Side-chain swaps in a nanobody against a Pseudoalteromonas STAS/SEC14 domain-containing protein

Target, the STAS/SEC14 domain-containing protein from unclassified Pseudoalteromonas: MFKPHGEWFYKISPPCVFIEFRGCVNKEAFVDFTNKIADEITGNSIKNLHHLIINVKQFELATAESVHIAKAYFETVKSRGYKQVDYVAPNSVAQSLIESVWKDSGLKVTFHKDINSFLEINPQCEEMRAWLESAT

Starting nanobody, numbered sequentially like the target: QVQLQESGGGLVQPGGSLRLSCAASGSISNIGVIGWYRQVPGKERELVATILSDGDTFFADSARGRFTISRGNAKNTVYLQMNNLKPEDTAVYYCWSLTVPPRLIETWGQGTQVTVSS

The predicted pose of the binder on its target:
């Protein structure tokens, strides 16, 4: 069995889930990450999550295995109530990977060059600026 | 809970074929990914092939072009057809599954030995 690789951080602030990935993410890290979020949602009876914001400024790569599994996971996101997905600061390789992961999800994924560009379009998230900047 | 039982392993000559079967039982409605890993003694388990609930498939480079993965009609059995087998394909083959949200839960079978030798 493989050890988790890559770093991840999250904060749940309904209706938003803020996420950051750093480095190279494998299957074990993806499973651990998603289960931590699921446990927090269940343990605190959190409802009405509609918006994913994912900072990928320090994200490098994901294993092909983790990409394939992520596709299966993200095919369920729309049915769980999410309506909006925003990625912040992807490089061109990361953007291609992300498009592949979300291809059959039924959700439109929006890419922003940086945190400032994201917040200009989503001013309701301005109070999260410090978190988004410190996670980098 | 999901239970997985492999079958179909055995001894085969180089260039031969084997078909592995994996029967899934228990709480199988939430399986989002199912497939096969293999392990050579002293090495980590490596992915061979997977199939998603929507039928999308993935193959490791070592398997692409030689192996196929499919589901049975009831979708509770998965098959790995292995053709043109080589000595380096010798390993214990494990069926593996992953449920989809709310939690991602991995399940492993007990393994079936495949030996390719003359």
């Amino acid at each position: 069995m493989f050890k988790p690789h890559g770093e991840w951080f999250y904060k749940i602030s309904p209706p938003c889930v803020f996420i950051e990935f750093r480095g190279c993410v494998n299957k074990e890290a993806f499973v651990d990450f998603t289960n931590k979020i699921a446990d927090e949602i269940t343990g605190n009876s959190i409802k009405n999550l509609h918006h994913l914001i994912i900072n990928v400024k320090q994200f490098e790569l994901a294993t092909a295995e983790s990409v394939h599994i992520a596709k299966a996971y993200f095919e369920t996101v729309k049915s769980r109530g999410y309506k909006q997905v925003d990625y912040v600061a992807p490089n061109s390789v990361a953007q291609s990977l992300i498009e592949s992961v979300w291809k059959d999800s039924g959700l439109k994924v929006t890419f922003h060059k940086d945190i400032n560009s994201f917040l200009e379009i989503n001013p309701q998230c301005e109070e999260m600026r410090a978190w988004l900047e410190s996670a980098t | 809970q999901v239970q997985l039982q492999e079958s179909g392993g055995g001894l085969v000559q180089p260039g031969g074929s084997l078909r592995l079967s994996c029967a899934a039982s228990g709480s199988i409605s939430n399986i989002g990914v199912i497939g096969w890993y293999r392990q050579v003694p002293g090495k980590e388990r490596e992915l061979v092939a997977t199939i998603l609930s929507d039928g999308d498939t993935f193959f490791a480079d070592s398997a692409r072009g030689r192996f196929t993965i499919s589901r049975g009609n009831a979708k509770n059995t998965v098959y790995l057809q292995m053709n043109n087998l080589k000595p380096e394909d010798t390993a214990v083959y494990y069926c593996w599954s992953l449920t989809v949200p709310p939690r991602l839960i991995e399940t492993w079978g007990q393994g079936t030995q495949v030996t390719v030798s003359s």

All structures and effects described here come from computer prediction, and none has been measured.

Trial 1. Variant T50V+L98F has lower predicted affinity than the starting design. The binder's Thr50, in CDR2, hydrogen-bonds to the target's His68, and Leu98, in CDR3, rests on the target's Ile69. Valine cannot make that bond and phenylalanine needs more room. Either could matter, but the variant's placement is too uncertain to tell.

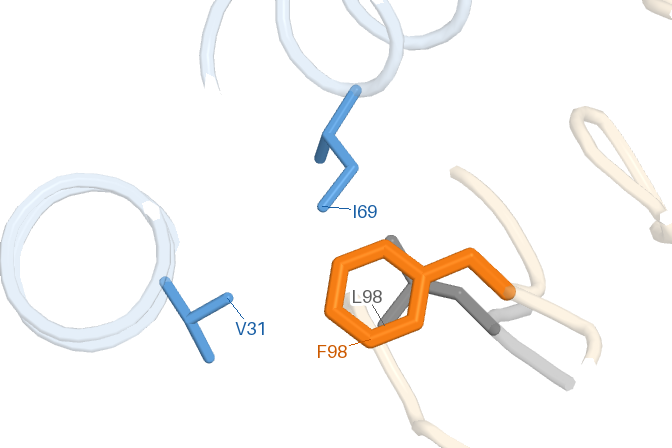
L98F beside the target's Val31 and Ile69, with the old side chain gray, the new one orange and target residues blue. Here and below, any dashes link polar atoms that lie close in one sampled model; the description keeps to bonds found in a majority of the models.

Trial 2. Following L52I+R103G, the modelled complex is less stable. Ile52 in CDR2 keeps leucine's contacts with the target's His68 and Lys71 and adds Ala72. In CDR3, glycine gives up Arg103's salt bridge to the target's Asp39 and its packing on Asn35. That loss plausibly outweighs the hydrogen bonds gained elsewhere.

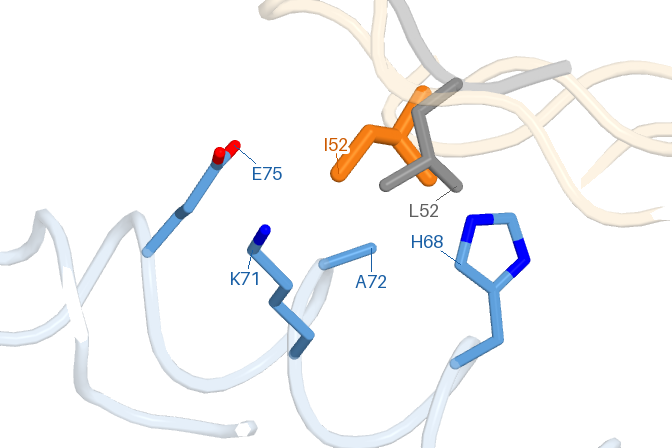
L52I with the target's His68, Lys71, Ala72 and Glu75.

Trial 3. The predicted consequence of V33A+L104W is a loss in binding. Position 33, in CDR1, only grazes the target before and after. Leu104 in CDR3 nestles against the target's Phe30, Val31, Thr34 and Tyr73. Tryptophan keeps the backbone hydrogen bond to the target's Asn35 and reaches Ala72 but loses Phe30 and Val31, suggesting that its broad ring fits this hydrophobic patch poorly.

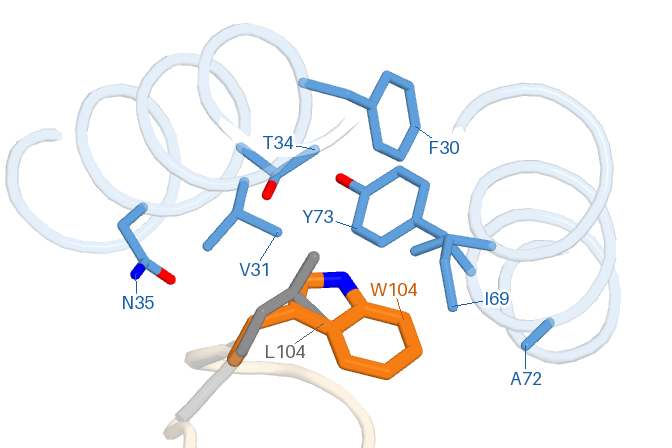
L104W among the target's Phe30, Val31, Thr34, Asn35, Ile69, Ala72 and Tyr73.

Trial 4. With L98I+E106W, the binder's predicted hold loosens sharply. Tryptophan cannot replace the salt bridge from CDR3's Glu106 to the target's Lys27, and isoleucine moves the branch of the side chain facing the target's Ile69. No reliable complex emerges to separate these effects.

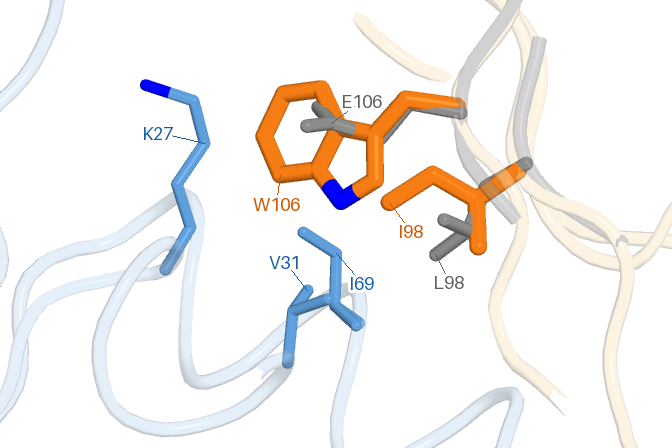
E106W and L98I near the target's Lys27, Val31 and Ile69.

Trial 5. The sequence containing V33I+P101T is predicted to bind about as tightly as before. The larger Ile33 packs against the target's Ile69 and Ala72, while threonine gives up most of the contact that CDR3's Pro101 makes with the target's Tyr73, Thr76 and Arg80. Gain and loss may cancel, and the starting design stays.

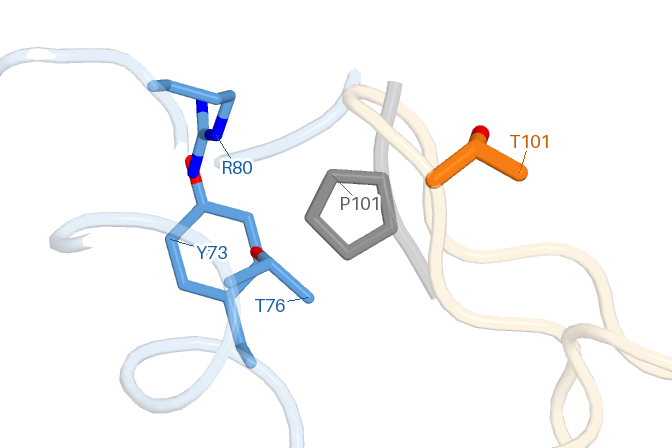
P101T with the target's Tyr73, Thr76 and Arg80.

Trial 6. Swapping in T50Y+F58Y is expected to leave a much weaker binder. Thr50 and Phe58, both in CDR2, lie against the target's His68, and Phe58 also covers Ala64. Two tyrosines may crowd this helix surface, though the model finds no dependable arrangement to confirm it.

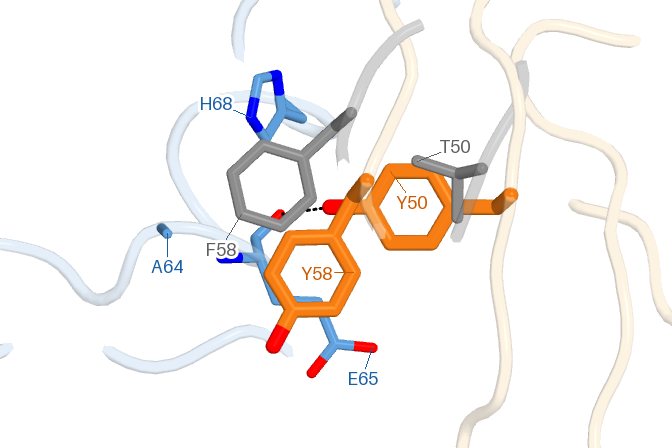
T50Y and F58Y near the target's Ala64, Glu65 and His68.

Trial 7. Variant V33Y+V100R has far lower predicted affinity. Val33 sits just off the target's His68 and Ala72, and CDR3's Val100 leans on the target's Thr76. A bulky ring and a long charged chain may not fit where these small hydrophobic residues do, but their contacts cannot be placed with confidence.

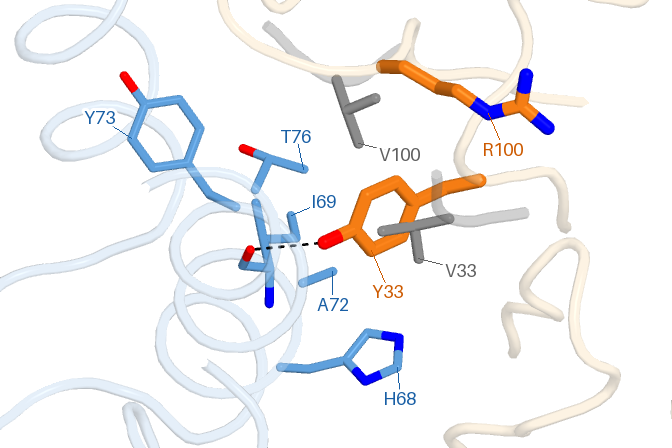
V33Y and V100R near the target's His68, Ile69, Ala72, Tyr73 and Thr76.

Trial 8. Following T57I+L98Y, the modelled complex is much less stable and has no trustworthy geometry. Thr57 in CDR2 only skims the target's His68, so it has little contact to lose. Suspicion falls more on replacing Leu98 with a large, polar-tipped ring beside the target's Ile69.

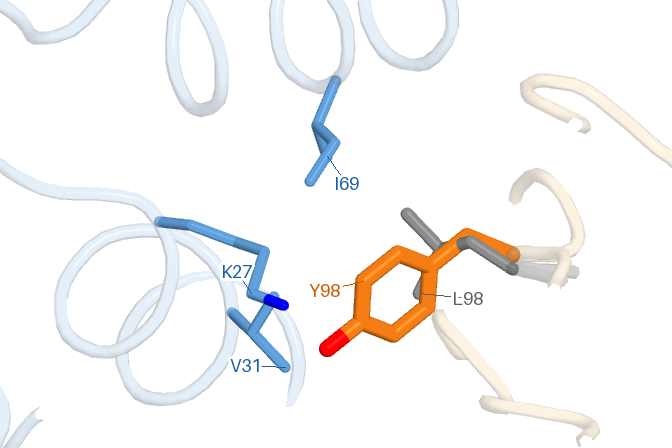
L98Y near the target's Lys27, Val31 and Ile69.

Trial 9. For L52S+R103N, the prediction is a loss in binding. Ser52 gives up leucine's packing on the target's His68 and Lys71. Asn103 hydrogen-bonds to the target's Asn35 and Asp39, but being neutral it cannot form arginine's salt bridge. As in trial 2, the missing positive charge is a plausible cause.

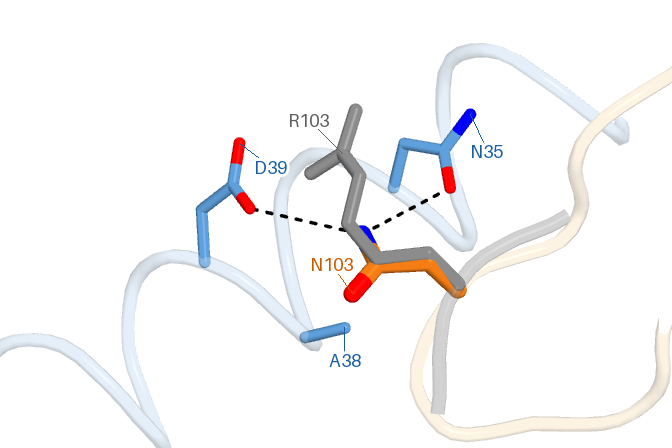
R103N with the target's Asn35, Ala38 and Asp39.

Trial 10. With G32N+L98Y, the predicted hold loosens greatly, leaving the binder's position unresolved. Asparagine adds a polar group in CDR1 where Gly32 just brushes the target's Ala72. Tyr98 is common to this trial and trial 8, which strengthens the case for leucine against the target's Ile69 without proving it.

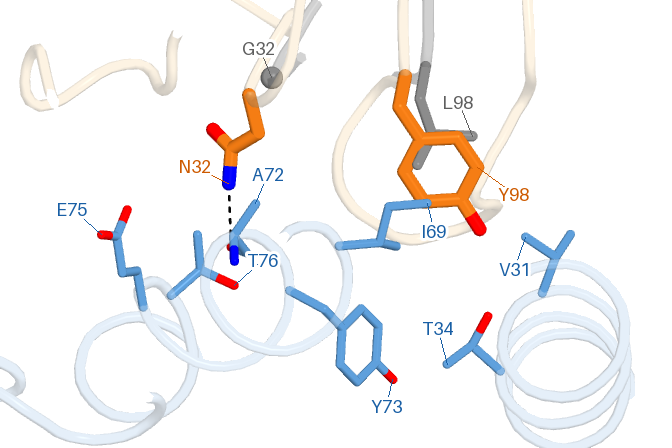
L98Y and G32N near the target's Val31, Thr34, Ile69, Ala72, Tyr73, Glu75 and Thr76.

Trial 11. The sequence containing D54S+V100L is predicted to bind more tightly and becomes the best design so far. Asp54 in CDR2 lies close to the target's Glu75 and Asp104, which share its negative charge, and neutral serine should relieve that repulsion. Leu100 keeps valine's contact with the target's Thr76 and extends to Ala72. Either change, or both, may supply the gain.

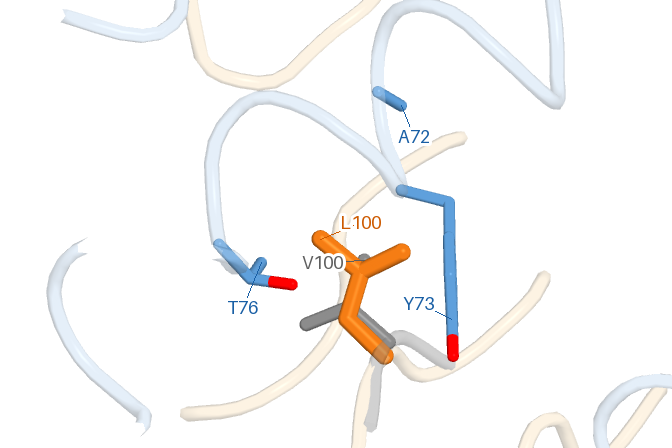
V100L with the target's Ala72, Tyr73 and Thr76.

Trial 12. Swapping in F58H+W96F is expected to give a weaker binder than the trial 11 design. His58 still meets the target's His68 but loses Ala64. In CDR3, the smaller Phe96 no longer reaches the target's Ile69 as tryptophan does. Thr50 also stops packing on the target's His68, so thinner coverage of this helix may be the cause.

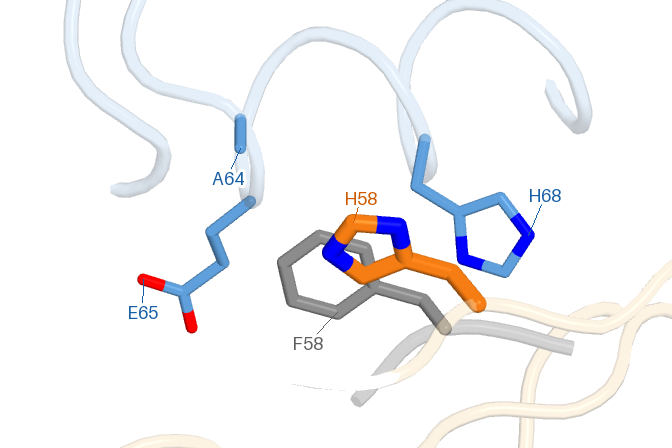
F58H with the target's Ala64, Glu65 and His68.

Trial 13. Variant L52W+F58S has far lower predicted affinity than the best design so far. Tryptophan adds bulk where Leu52 already lies against the target's His68, Lys71 and Ala72, while serine removes the ring covering the target's Ala64 and His68. Crowding and lost packing are both possible, as no convincing complex is found.

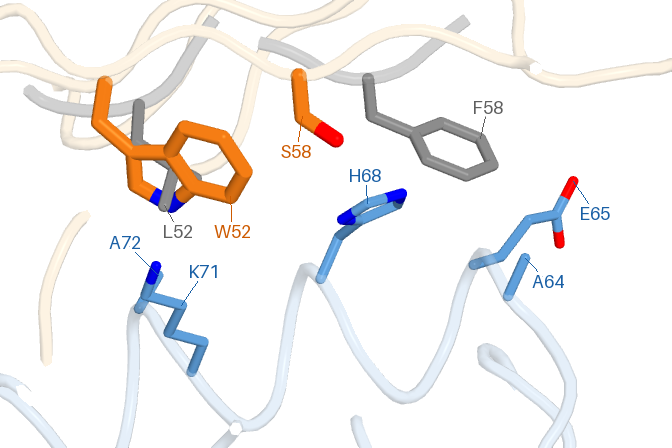
L52W and F58S near the target's Ala64, Glu65, His68, Lys71 and Ala72.

Trial 14. Following L52S+F58L, the modelled complex is more stable, and both swaps join those of trial 11 in the best design so far. Leu58 keeps phenylalanine's contacts with the target's Ala64 and His68 and adds Glu65. Ser52 makes little contact, but its small size may let neighbors settle closer. The binder's Asp56 now packs on the target's Lys71 and forms a backbone hydrogen bond with His68. Val33 reaches the target's Ile69, while Trp96 loses it. Ser52 also appears in the weaker variant of trial 9, so its accompanying swap seems to matter.

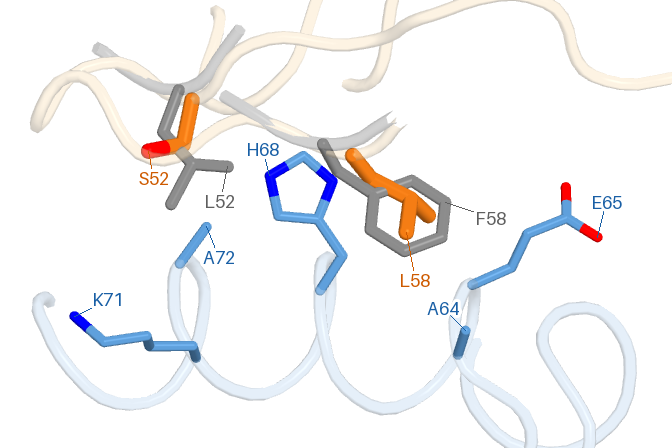
F58L and L52S with the target's Ala64, Glu65, His68, Lys71 and Ala72.

Trial 15. S54G+L104I makes essentially no difference to predicted binding, so the trial 14 design stays. Glycine loses the hydrogen bond that Ser54 now makes to the target's Glu75, but still avoids a negative charge there. Ile104 keeps all of leucine's contacts, including the target's Phe30 and Val31, suggesting that this patch accepts either aliphatic shape.

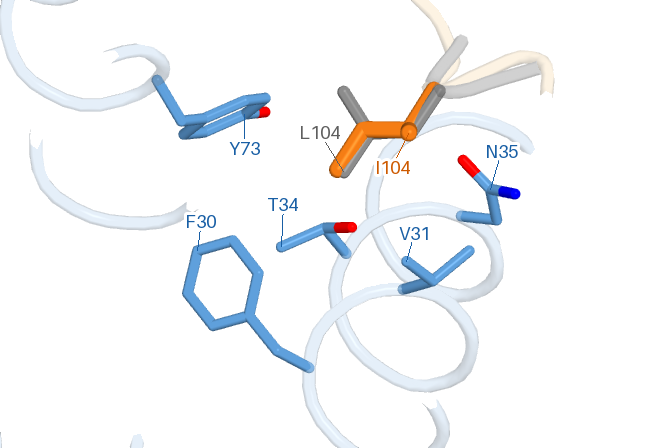
L104I among the target's Phe30, Val31, Thr34, Asn35 and Tyr73.

Trial 16. With G32L+P101T, the predicted hold tightens relative to the trial 14 design, and both swaps are kept. Leu32 packs on the target's Ala72 and Tyr73, supplying hydrophobic surface that glycine lacks. Thr101 has no lasting target contact, Leu100 leaves the target's Ala72, and Asp56 loses its backbone hydrogen bond. Since P101T brings no net gain in trial 5, Leu32 is the likelier contributor, though it is never tested alone.

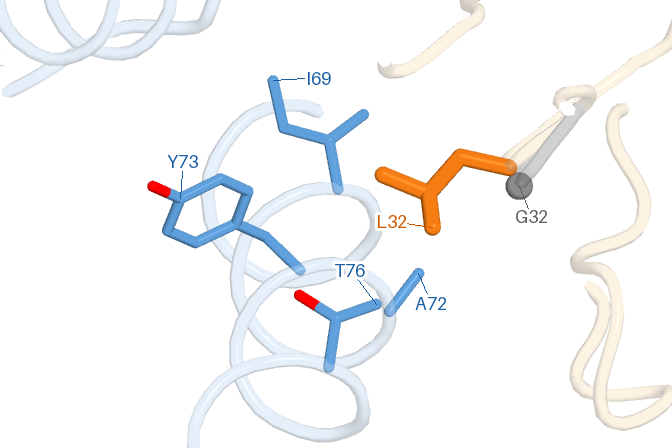
G32L with the target's Ile69, Ala72, Tyr73 and Thr76.

The best design overall carries G32L+L52S+D54S+F58L+V100L+P101T. It is predicted to bind far better than the starting nanobody, with a confidently modelled interface.

Final sequence: QVQLQESGGGLVQPGGSLRLSCAASGSISNILVIGWYRQVPGKERELVATISSSGDTLFADSARGRFTISRGNAKNTVYLQMNNLKPEDTAVYYCWSLTLTPRLIETWGQGTQVTVSS

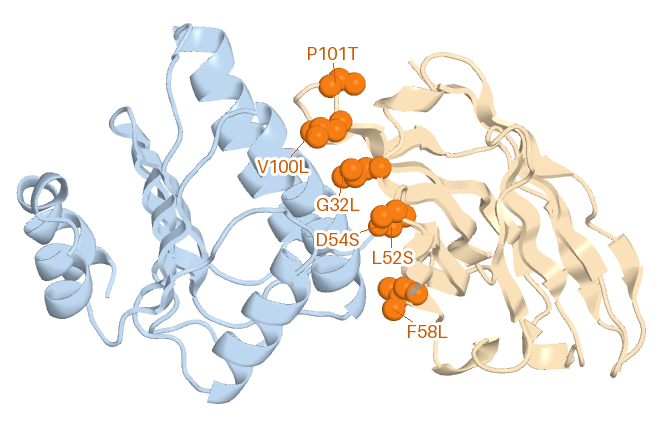
The whole final complex, with the target pale blue, the binder pale orange and side chains that differ from the start as orange spheres.

For this target, the predictions favor medium-sized aliphatic side chains along the helix from Ala64 to Thr76. The binder's Leu58 covers the target's Ala64, Glu65 and His68, Val33 and Leu98 meet Ile69, and Leu32 and Leu100 share the surface formed by Ala72, Tyr73 and Thr76. Leucine or isoleucine at binder position 104 suits the target's patch of Phe30, Val31, Thr34 and Tyr73.

Around this core, the predictions favor keeping matched polar partners. The binder's Arg103, Glu106 and Asp56 form salt bridges with the target's Asp39, Lys27 and Lys71, respectively, while its Thr50 and framework Tyr37 hydrogen-bond to the target's His68 and Glu65. Binder position 54 appears best small and neutral, and serine can serve at 52 alongside Leu58.

The changes to avoid are a negative charge at binder position 54, loss of the salt bridges at 103 or 106, replacement of Leu98, and large rings at 33, 50, 52 or 104. Every swap was tested as part of a pair, so each of these preferences remains an inference.